The binder covers a patch of a YhcH/YjgK/YiaL family protein from Enterobacterales, made up of the first residues of the target chain, a short helical turn, and neighbouring strands and loops. The binder is a nanobody, with three binding loops (CDR1 to CDR3) on a supporting framework.

Target: LHTQPPDALRPEVHRQNVDVQFLVSGTELIGVAADSGDNVVHQELLAQRDILFYQDVADESWLTMQPGNFAVFFPQDVHRTACINQRPSEIRKVVVKIPLASFSA

Starting binder: QVQLVETGGGLVQPGGSLKLSCAASGSISDFLVVGWYRQAPGKQRELVATMSDFGSTYSEDSVKGRFTISRDNAKNTVYLQMNSLKPEDTAVYYCNALLDPGIGLEYWGQGTQVTVSS

Structure prediction before any mutation:
């Protein structure tokens, strides 16, 4: 997976899972914002893949991810992953989806 | 499953032009980013040019002004117009389509050889 310019990527959310991302190699920026409820939907795939892409999001904070770092995104955490940090980079990451239902059991 | 097939590679003299095509078996409008990468012998695969689903483009500095990415959604095809070719552009060129960066869901073509030699 190669990083892309931030303006080529879409912010995303998951409604049924917690998203845990661990960076194995490379570097990326991840844009993060609280889900305001006012974002314009670009593509809705909640039933198919538990993902909703927004066209854009305001007031992003940026995480600089290095190998060994991990981040956890709850359903309210809008995130734009795989963004270029300075120059395009090949990255390897492990992604774990944890169903919300597993927390209430 | 999406399949990507590159065509249009070949041997060309320095200063020449080639146009690469990448035909997709599914709709390319469903991908966040489509693009071209290249790998020269003994080197890592590098980004050449990409296009987002709303049409913005990005190109590596070494090809800016010489290479132009475009697409035709009706034909499910991505193009790379390569002008003013240099020997340094010699590589296998790969088409890539990115569906979901959050889980690394992307598709690669098999590649097409471009050789720039006098």
């Amino acid at each position: 997976l190669h990083t892309q310019p931030p303006d080529a990527l879409r912010p995303e959310v998951h409604r049924q899972n917690v998203d845990v991302q661990f960076l194995v190699s490379g570097t990326e920026l991840i844009g993060v914002a609280a889900d305001s409820g006012d974002n314009v939907v670009h593509q809705e795939l909640l039933a198919q893949r538990d993902i909703l892409f927004y066209q854009d999001v305001a007031d992003e904070s940026w995480l600089t991810m290095q190998p060994g770092n991990f981040a956890v995104f709850f359903p309210q955490d809008v995130h734009r992953t795989a963004c270029i940090n300075q120059r395009p980079s090949e990255i390897r990451k492990v992604v774990v989806k944890i169903p919300l239902a597993s927390f209430s059991a | 499953q999406v399949q990507l097939v590159e065509t249009g590679g070949g041997l060309v003299q320095p200063g020449g032009s080639l146009k690469l095509s990448c035909a997709a078996s599914g709709s390319i409008s469903d991908f966040l980013v489509v693009g071209w990468y290249r790998q020269a012998p003994g080197k890592q695969r590098e980004l050449v040019a990409t296009m987002s689903d709303f049409g913005s483009t990005y190109s590596e500095d070494s090809v800016k002004g010489r290479f132009t990415i475009s697409r035709d959604n009706a034909k499910n095809t991505v193009y790379l117009q390569m002008n003013s070719l240099k020997p340094e552009d010699t590589a296998v060129y790969y088409c890539n389509a990115l569906l979901d960066p959050g889980i690394g869901l992307e598709y690669w073509g098999q590649g097409t050889q471009v050789t720039v030699s006098s």

Nothing here is measured in a laboratory: structures and outcomes alike are computed. Numbering runs sequentially along each chain, without an antibody scheme. Each variant changes the template, the best binder so far.

## Variant 1

Problem: In the binder, Asp30 (CDR1) has no steady contact, and Phe54 (CDR2) rests on target Arg10. Is D30Y/F54P predicted to bind more tightly than the template?

Solution: No, predicted binding is weaker. Tyr30 only grazes target Gln43, while Pro54 still meets Arg10. The contacts explain little, though proline may constrain the loop unfavourably.

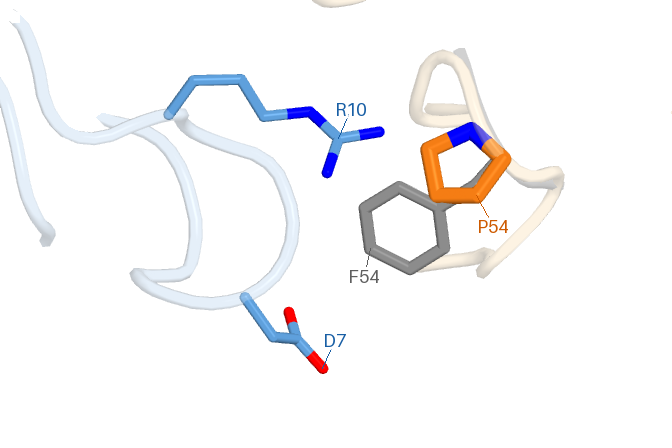
F54P beside target Asp7 and Arg10, with the old side chain gray, the new one orange and target residues blue. Each close-up shows one of several predicted models, with close polar atoms joined by dashes; a bond that most other predictions lack is treated as absent in the text.

## Variant 2

Problem: Binder Phe54 lies on target Arg10. In CDR3, Gly102 skims target Glu12, Gln21, Thr81, Lys93 and Val95, and Leu105 brushes Arg49. Is F54M/G102D/L105F expected to enhance, reduce or preserve affinity?

Solution: Enhance it, and this becomes the template. Asp102 forms a salt bridge with target Lys97 and hydrogen bonds with His14, Gln21 and His79. Met54 keeps the Arg10 contact, and Phe105 settles against Arg49, which loses its salt bridge to binder Asp100. The new polar network plausibly outweighs repulsion from nearby target Glu12 and Asp19, but the changes share the credit.

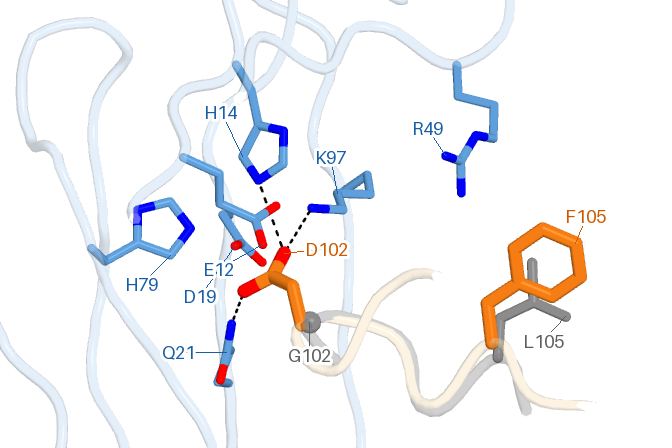
G102D/L105F with target His14, Gln21, Arg49, His79 and Lys97.

## Variant 3

Problem: Binder Asp53 (CDR2) pairs with target Arg10 and hydrogen-bonds to His42; Asp100 (CDR3) sits near the like-charged target Glu12. How would D53Q/D100I be predicted to fare?

Solution: Likely worse than the template. Gln53 hydrogen-bonds to both partners but has no charge, and Ile100 lies against target Arg49, Ile51 and Phe53. The lost salt bridge may matter, as may binder Asp102 losing its bond to His79.

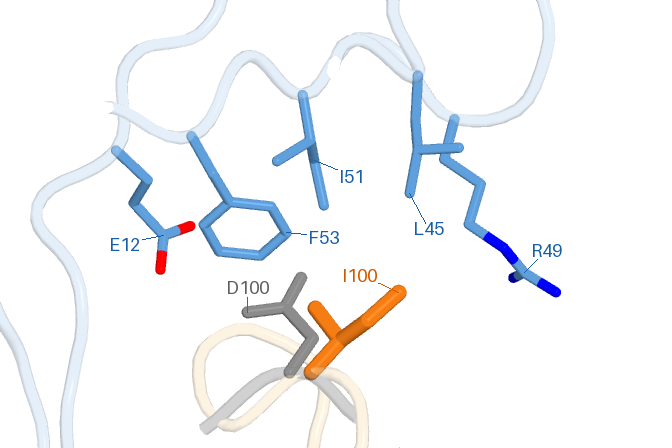
D100I among target Glu12, Arg49, Ile51 and Phe53.

## Variant 4

Problem: Binder Leu32 (CDR1) touches target Arg10, and Asp102 holds its polar network. Does L32Y/D102E leave predicted binding better or worse?

Solution: Worse. Tyr32 adds target Leu9 and a hydrogen bond to the Arg10 backbone, and Glu102 keeps the network. However, binder Val33 loses target Ala8, and Asp53 loses target His42. The longer side chains may displace their neighbours.

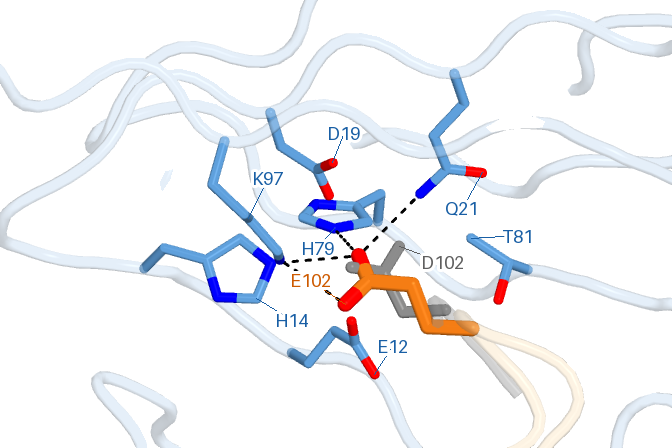
D102E with target His14, Gln21, His79 and Lys97.

## Variant 5

Problem: Binder Met54 contacts target Arg10, Ser56 (CDR2) grazes Asp7 and Ala8, and Phe105 leans on Arg49. Consider M54L/S56R/F105L: does it raise, lower or preserve predicted binding?

Solution: It lowers it. Leu54 retains Arg10 and Arg56 forms a salt bridge with Asp7, but Leu105 hardly reaches Arg49. A surface salt bridge, which competes with water, may not repay the lost packing.

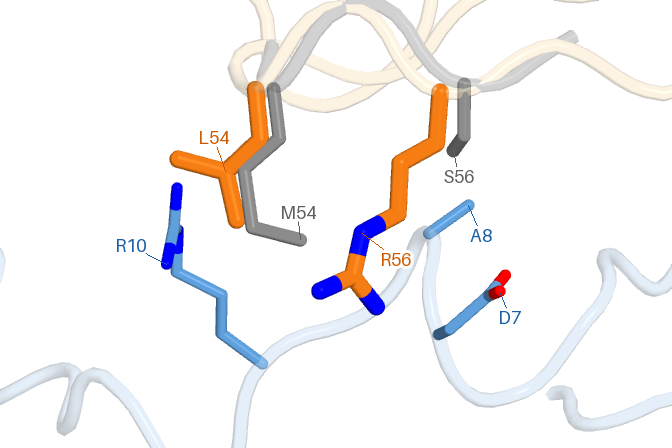
M54L/S56R beside target Asp7, Ala8 and Arg10.

## Variant 6

Problem: Binder Leu32 meets target Arg10, while Asp102 bonds to His14, Gln21, His79 and Lys97. Weaker or stronger, by prediction: L32I/D102Y?

Solution: Far weaker, with no reliable placement on the target. Tyrosine is probably too bulky for the polar site and cannot supply its salt bridge, although Ile32 may contribute.

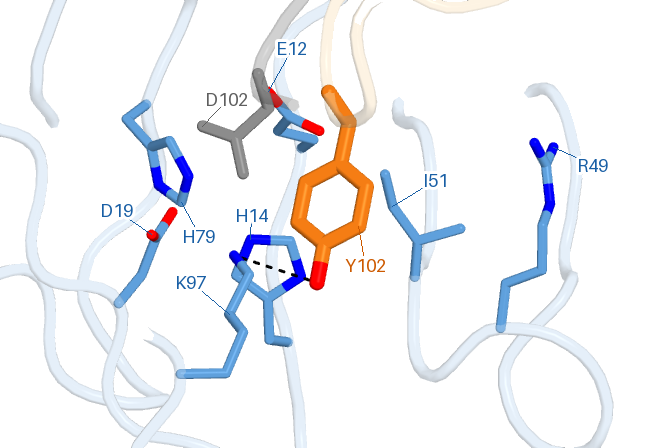
D102Y with target Glu12, His14, His79 and Lys97.

## Variant 7

Problem: In the binder's CDR3, Leu98 touches target Leu1, and Ile103 skims Val95 and Lys97. Is L98F/I103Q predicted to bind more tightly?

Solution: No, modelled binding is weaker. Phe98 adds target Gln4 and Leu9, and Gln103 meets Arg49. But binder Tyr37 and Thr50 lose their hydrogen bonds to Gln4, which the new ring may disturb.

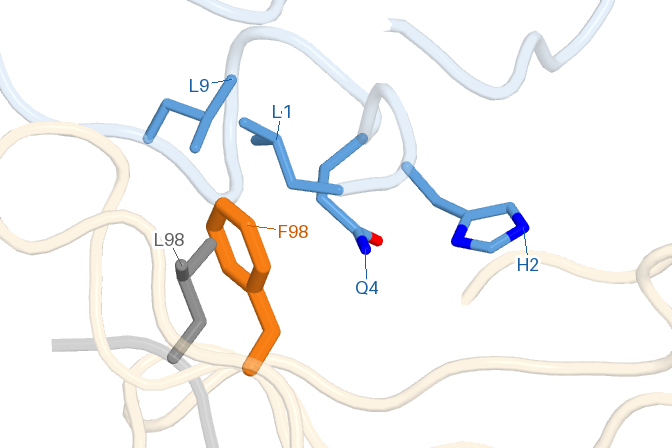
L98F among target Leu1, Gln4 and Leu9.

## Variant 8

Problem: In CDR2, binder Ser52 sits against target Ala8, and Met54 against Arg10. Categorise the predicted effect of S52Y/M54Y on affinity.

Solution: Strongly affinity-reducing, with no trustworthy pose. Position 54 accommodates a ring in the starting binder, so crowding by Tyr52 is the likelier cause.

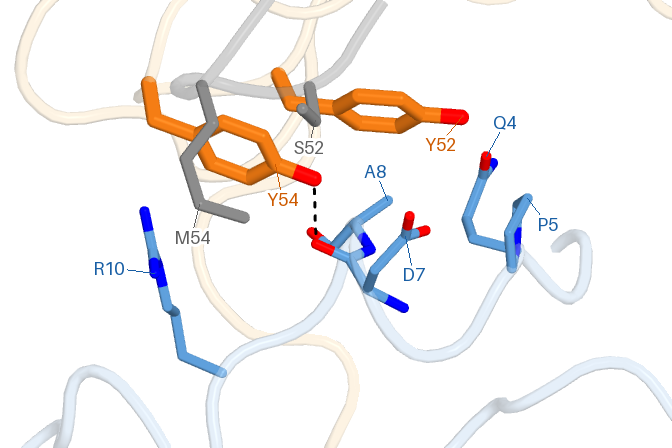
S52Y/M54Y near target Asp7, Ala8 and Arg10.

## Variant 9

Problem: Binder Ser52 contacts target Ala8, and Tyr58 (CDR2) covers Pro5, Ile84 and Pro88. How would S52Y/Y58R fare in the prediction?

Solution: Likely far worse, again without a dependable pose. The recurrence of S52Y suggests limited room beside Ala8, though Arg58 also brings charge to a nonpolar patch.

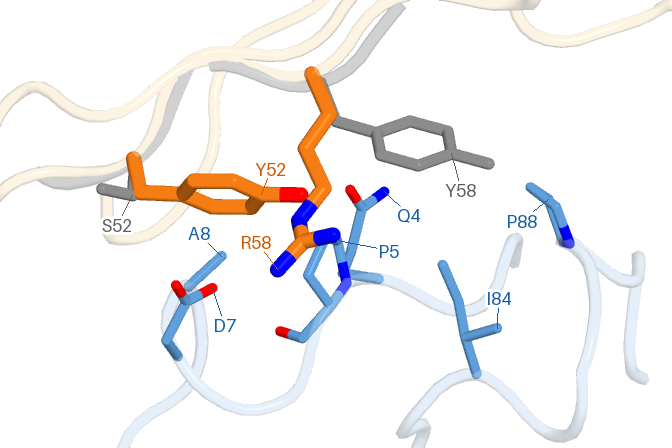
S52Y/Y58R laid onto the template's pose, with target Pro5, Ala8, Ile84 and Pro88.

## Variant 10

Problem: Binder Asp53 engages target Arg10 and His42, while Leu99 (CDR3) brushes target Phe53. Does D53N/L99K leave expected binding better or worse?

Solution: Much worse, and the binder's position becomes uncertain. Asparagine cannot form the salt bridge, and Lys99 adds positive charge near target Arg49. Either could be responsible.

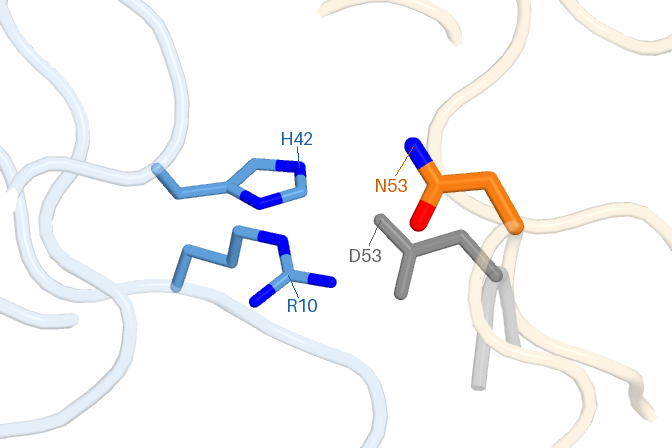
D53N with target Arg10 and His42.

## Variant 11

Problem: Binder Val33 (CDR1) contacts target Gln4 and Ala8, and Phe105 contacts Arg49. Does V33P/F105W raise, lower or preserve computed binding?

Solution: It lowers it. Both new residues keep those partners, while binder Leu98 loses target Leu1. The contacts give no clear explanation.

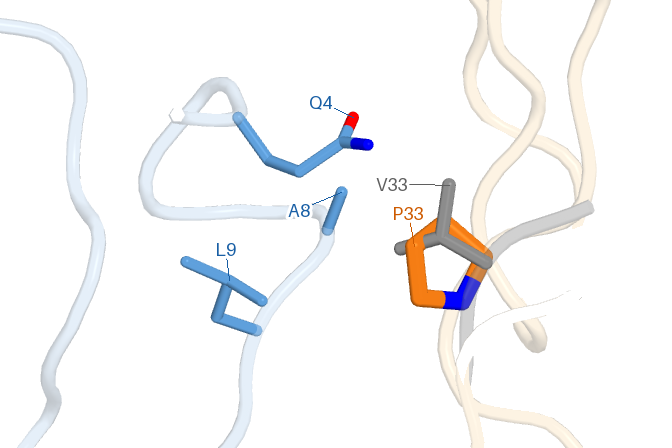
V33P beside target Gln4, Ala8 and Leu9.

## Variant 12

Problem: Binder Leu32 rests on target Arg10, and Tyr58 on Pro5, Ile84 and Pro88. Is predicted binding weaker or stronger with L32M/Y58L?

Solution: Stronger, making this the template. Met32 spans target Leu9, Arg10 and Phe53, while Leu58 keeps only Pro5. Binder Asp102 gains a backbone hydrogen bond with target Lys93, and Ile103 settles on Val95, though Tyr37 loses its bond to Gln4. Flexible methionine may fit this surface more closely, but neither change is tested alone.

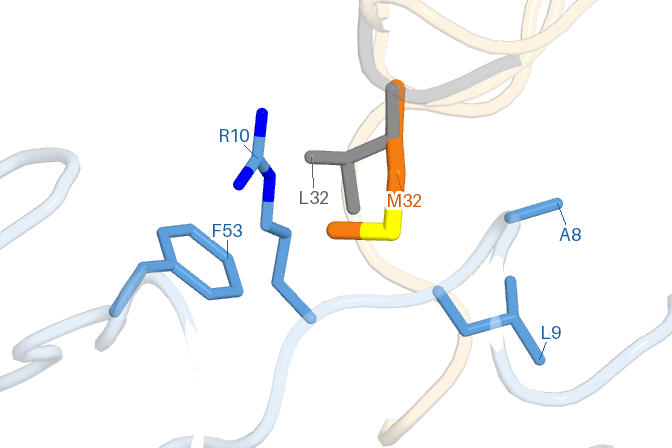
L32M against target Leu9, Arg10 and Phe53.

## Variant 13

Problem: Binder Leu58 touches target Pro5. In CDR3, Pro101 makes a backbone hydrogen bond with target Lys93, and Gly104 grazes Leu1. Is L58R/P101F/G104L expected to bind more tightly?

Solution: No, predicted binding is far weaker, and no convincing pose emerges. Replacing proline and glycine may reshape the loop carrying Asp102, and Arg58 again faces nonpolar residues.

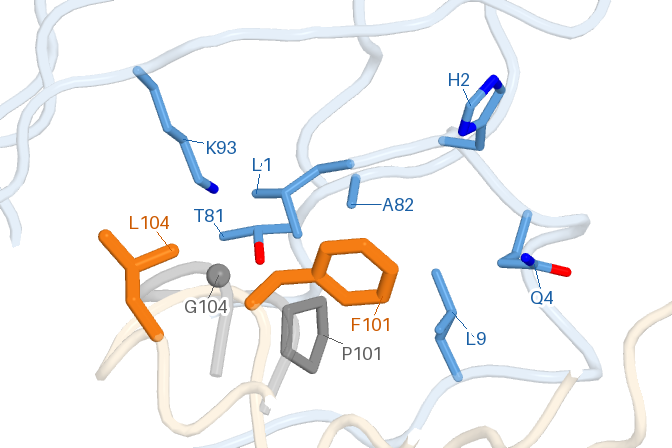
P101F/G104L near target Leu1, Leu9 and Lys93.

## Variant 14

Problem: Binder Ile103 lies on target Val95, and Phe105 on Arg49. Categorise the predicted effect of I103Y/F105E on affinity.

Solution: Affinity-reducing. Tyr103 meets target Ile51 and Lys97 and hydrogen-bonds to the Arg49 backbone, while Glu105 forms a salt bridge with Arg49. Yet binder Pro101 and Asp102 lose backbone hydrogen bonds with target Lys93, and Asp102 another with Thr81, suggesting that the loop shifts.

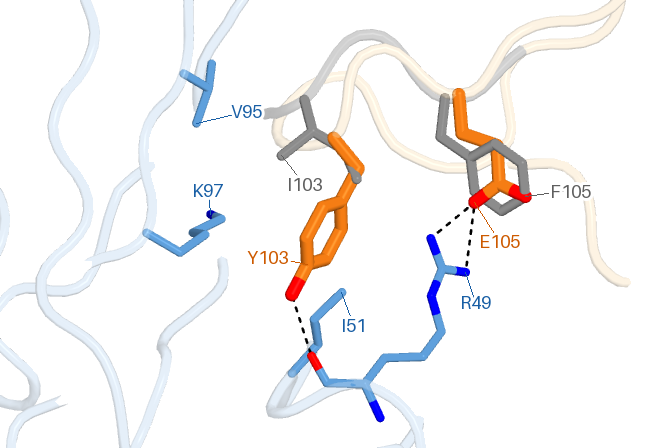
I103Y/F105E with target Arg49, Ile51, Val95 and Lys97.

## Variant 15

Problem: Binder Val33 meets target Gln4, and Leu58 meets Pro5. How is V33A/L58S expected to fare?

Solution: Likely far worse, with no reliable docked position. Both side chains shrink, probably removing nonpolar support along the start of the target chain.

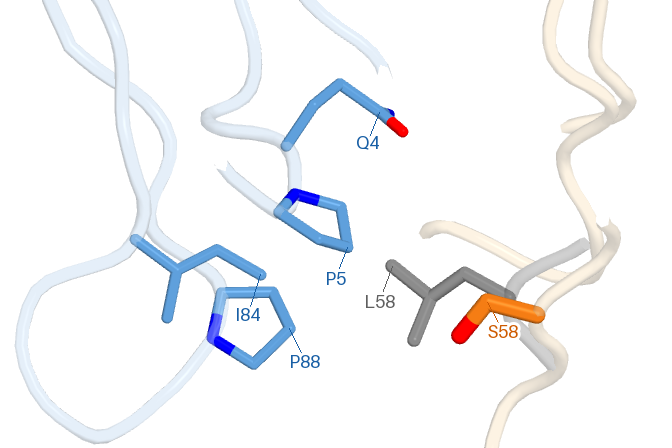
L58S laid onto the template's pose, with target Pro5, Ile84 and Pro88.

## Variant 16

Problem: Binder Ser56 skims target Asp7 and Ala8, and Glu106 (CDR3) brushes Leu1. Does S56I/E106Q leave predicted binding better or worse?

Solution: Better, and it becomes the template. Ile56 nestles against target Pro5, Asp7 and Ala8, while Gln106 stays marginal. Binder Leu58 now reaches target Ile84 and Pro88, and framework Leu47 meets His2. The broader packing is a plausible reason, though removing the charge at 106 could also help.

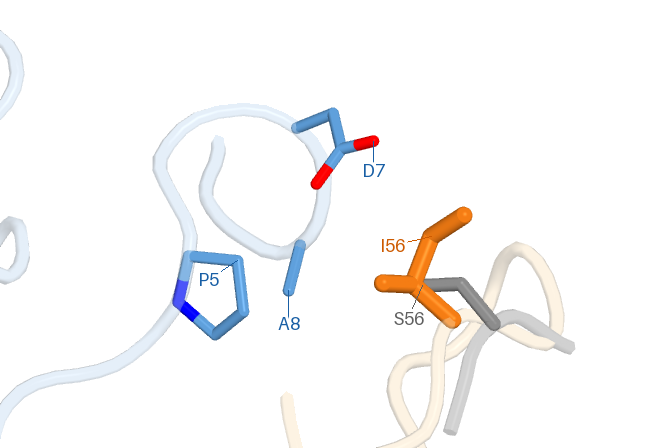
S56I against target Pro5, Asp7 and Ala8.

## Variant 17

Problem: Binder Leu99 grazes target Phe53, and Phe105 rests on Arg49. Does L99Q/F105I raise, lower or preserve predicted binding?

Solution: It lowers it. Gln99 makes only glancing contacts, and Ile105 still meets Arg49. Binder Asp100 regains its Arg49 salt bridge but leaves target Phe53, and Asp102 loses its backbone bonds with Thr81 and Lys93. The loop probably sits less well.

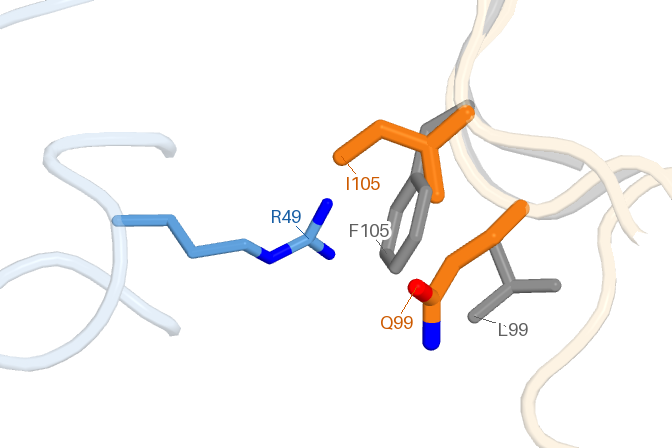
L99Q/F105I beside target Arg49.

## The overall design

The best design is variant 16, carrying L32M/F54M/S56I/Y58L/G102D/L105F/E106Q. Its interface is confidently modelled, and it is predicted to bind far better than the starting binder.

Final binder: QVQLVETGGGLVQPGGSLKLSCAASGSISDFMVVGWYRQAPGKQRELVATMSDMGITLSEDSVKGRFTISRDNAKNTVYLQMNSLKPEDTAVYYCNALLDPDIGFQYWGQGTQVTVSS

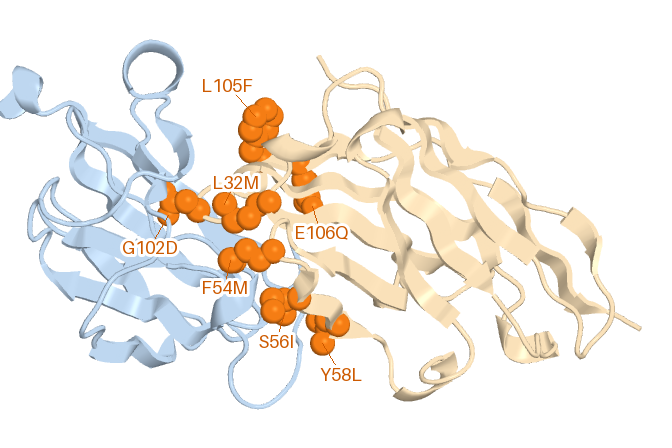
The final complex, with the target pale blue, the binder pale orange and side chains that differ from the start as orange spheres.

## What this target wants

Because changes always come in groups, these preferences are inferences. The predictions favor two acidic anchors on the binder: Asp102 among target His14, Gln21, His79 and Lys97, and Asp53 against Arg10 and His42. They also favor keeping Pro101 and Gly104, which probably shape CDR3 for its backbone bonds.

Around the anchors, the predictions favor nonpolar packing. Binder Met32 and Met54 meet target Arg10, Ile56 and Leu58 cover the patch around Pro5, Ile103 lies on Val95, and Phe105 on Arg49. Binder Val33, Thr50 and Leu98 hold target Gln4 and Leu1, with a small Ser52 beside Ala8.

The predictions argue against bulky rings at binder positions 52 and 102, neutral amides at 53, and charged or small polar residues at 58. They also caution against trading packing or backbone bonds for a surface salt bridge, since variants that add one to target Asp7 or Arg49 are predicted to bind more weakly.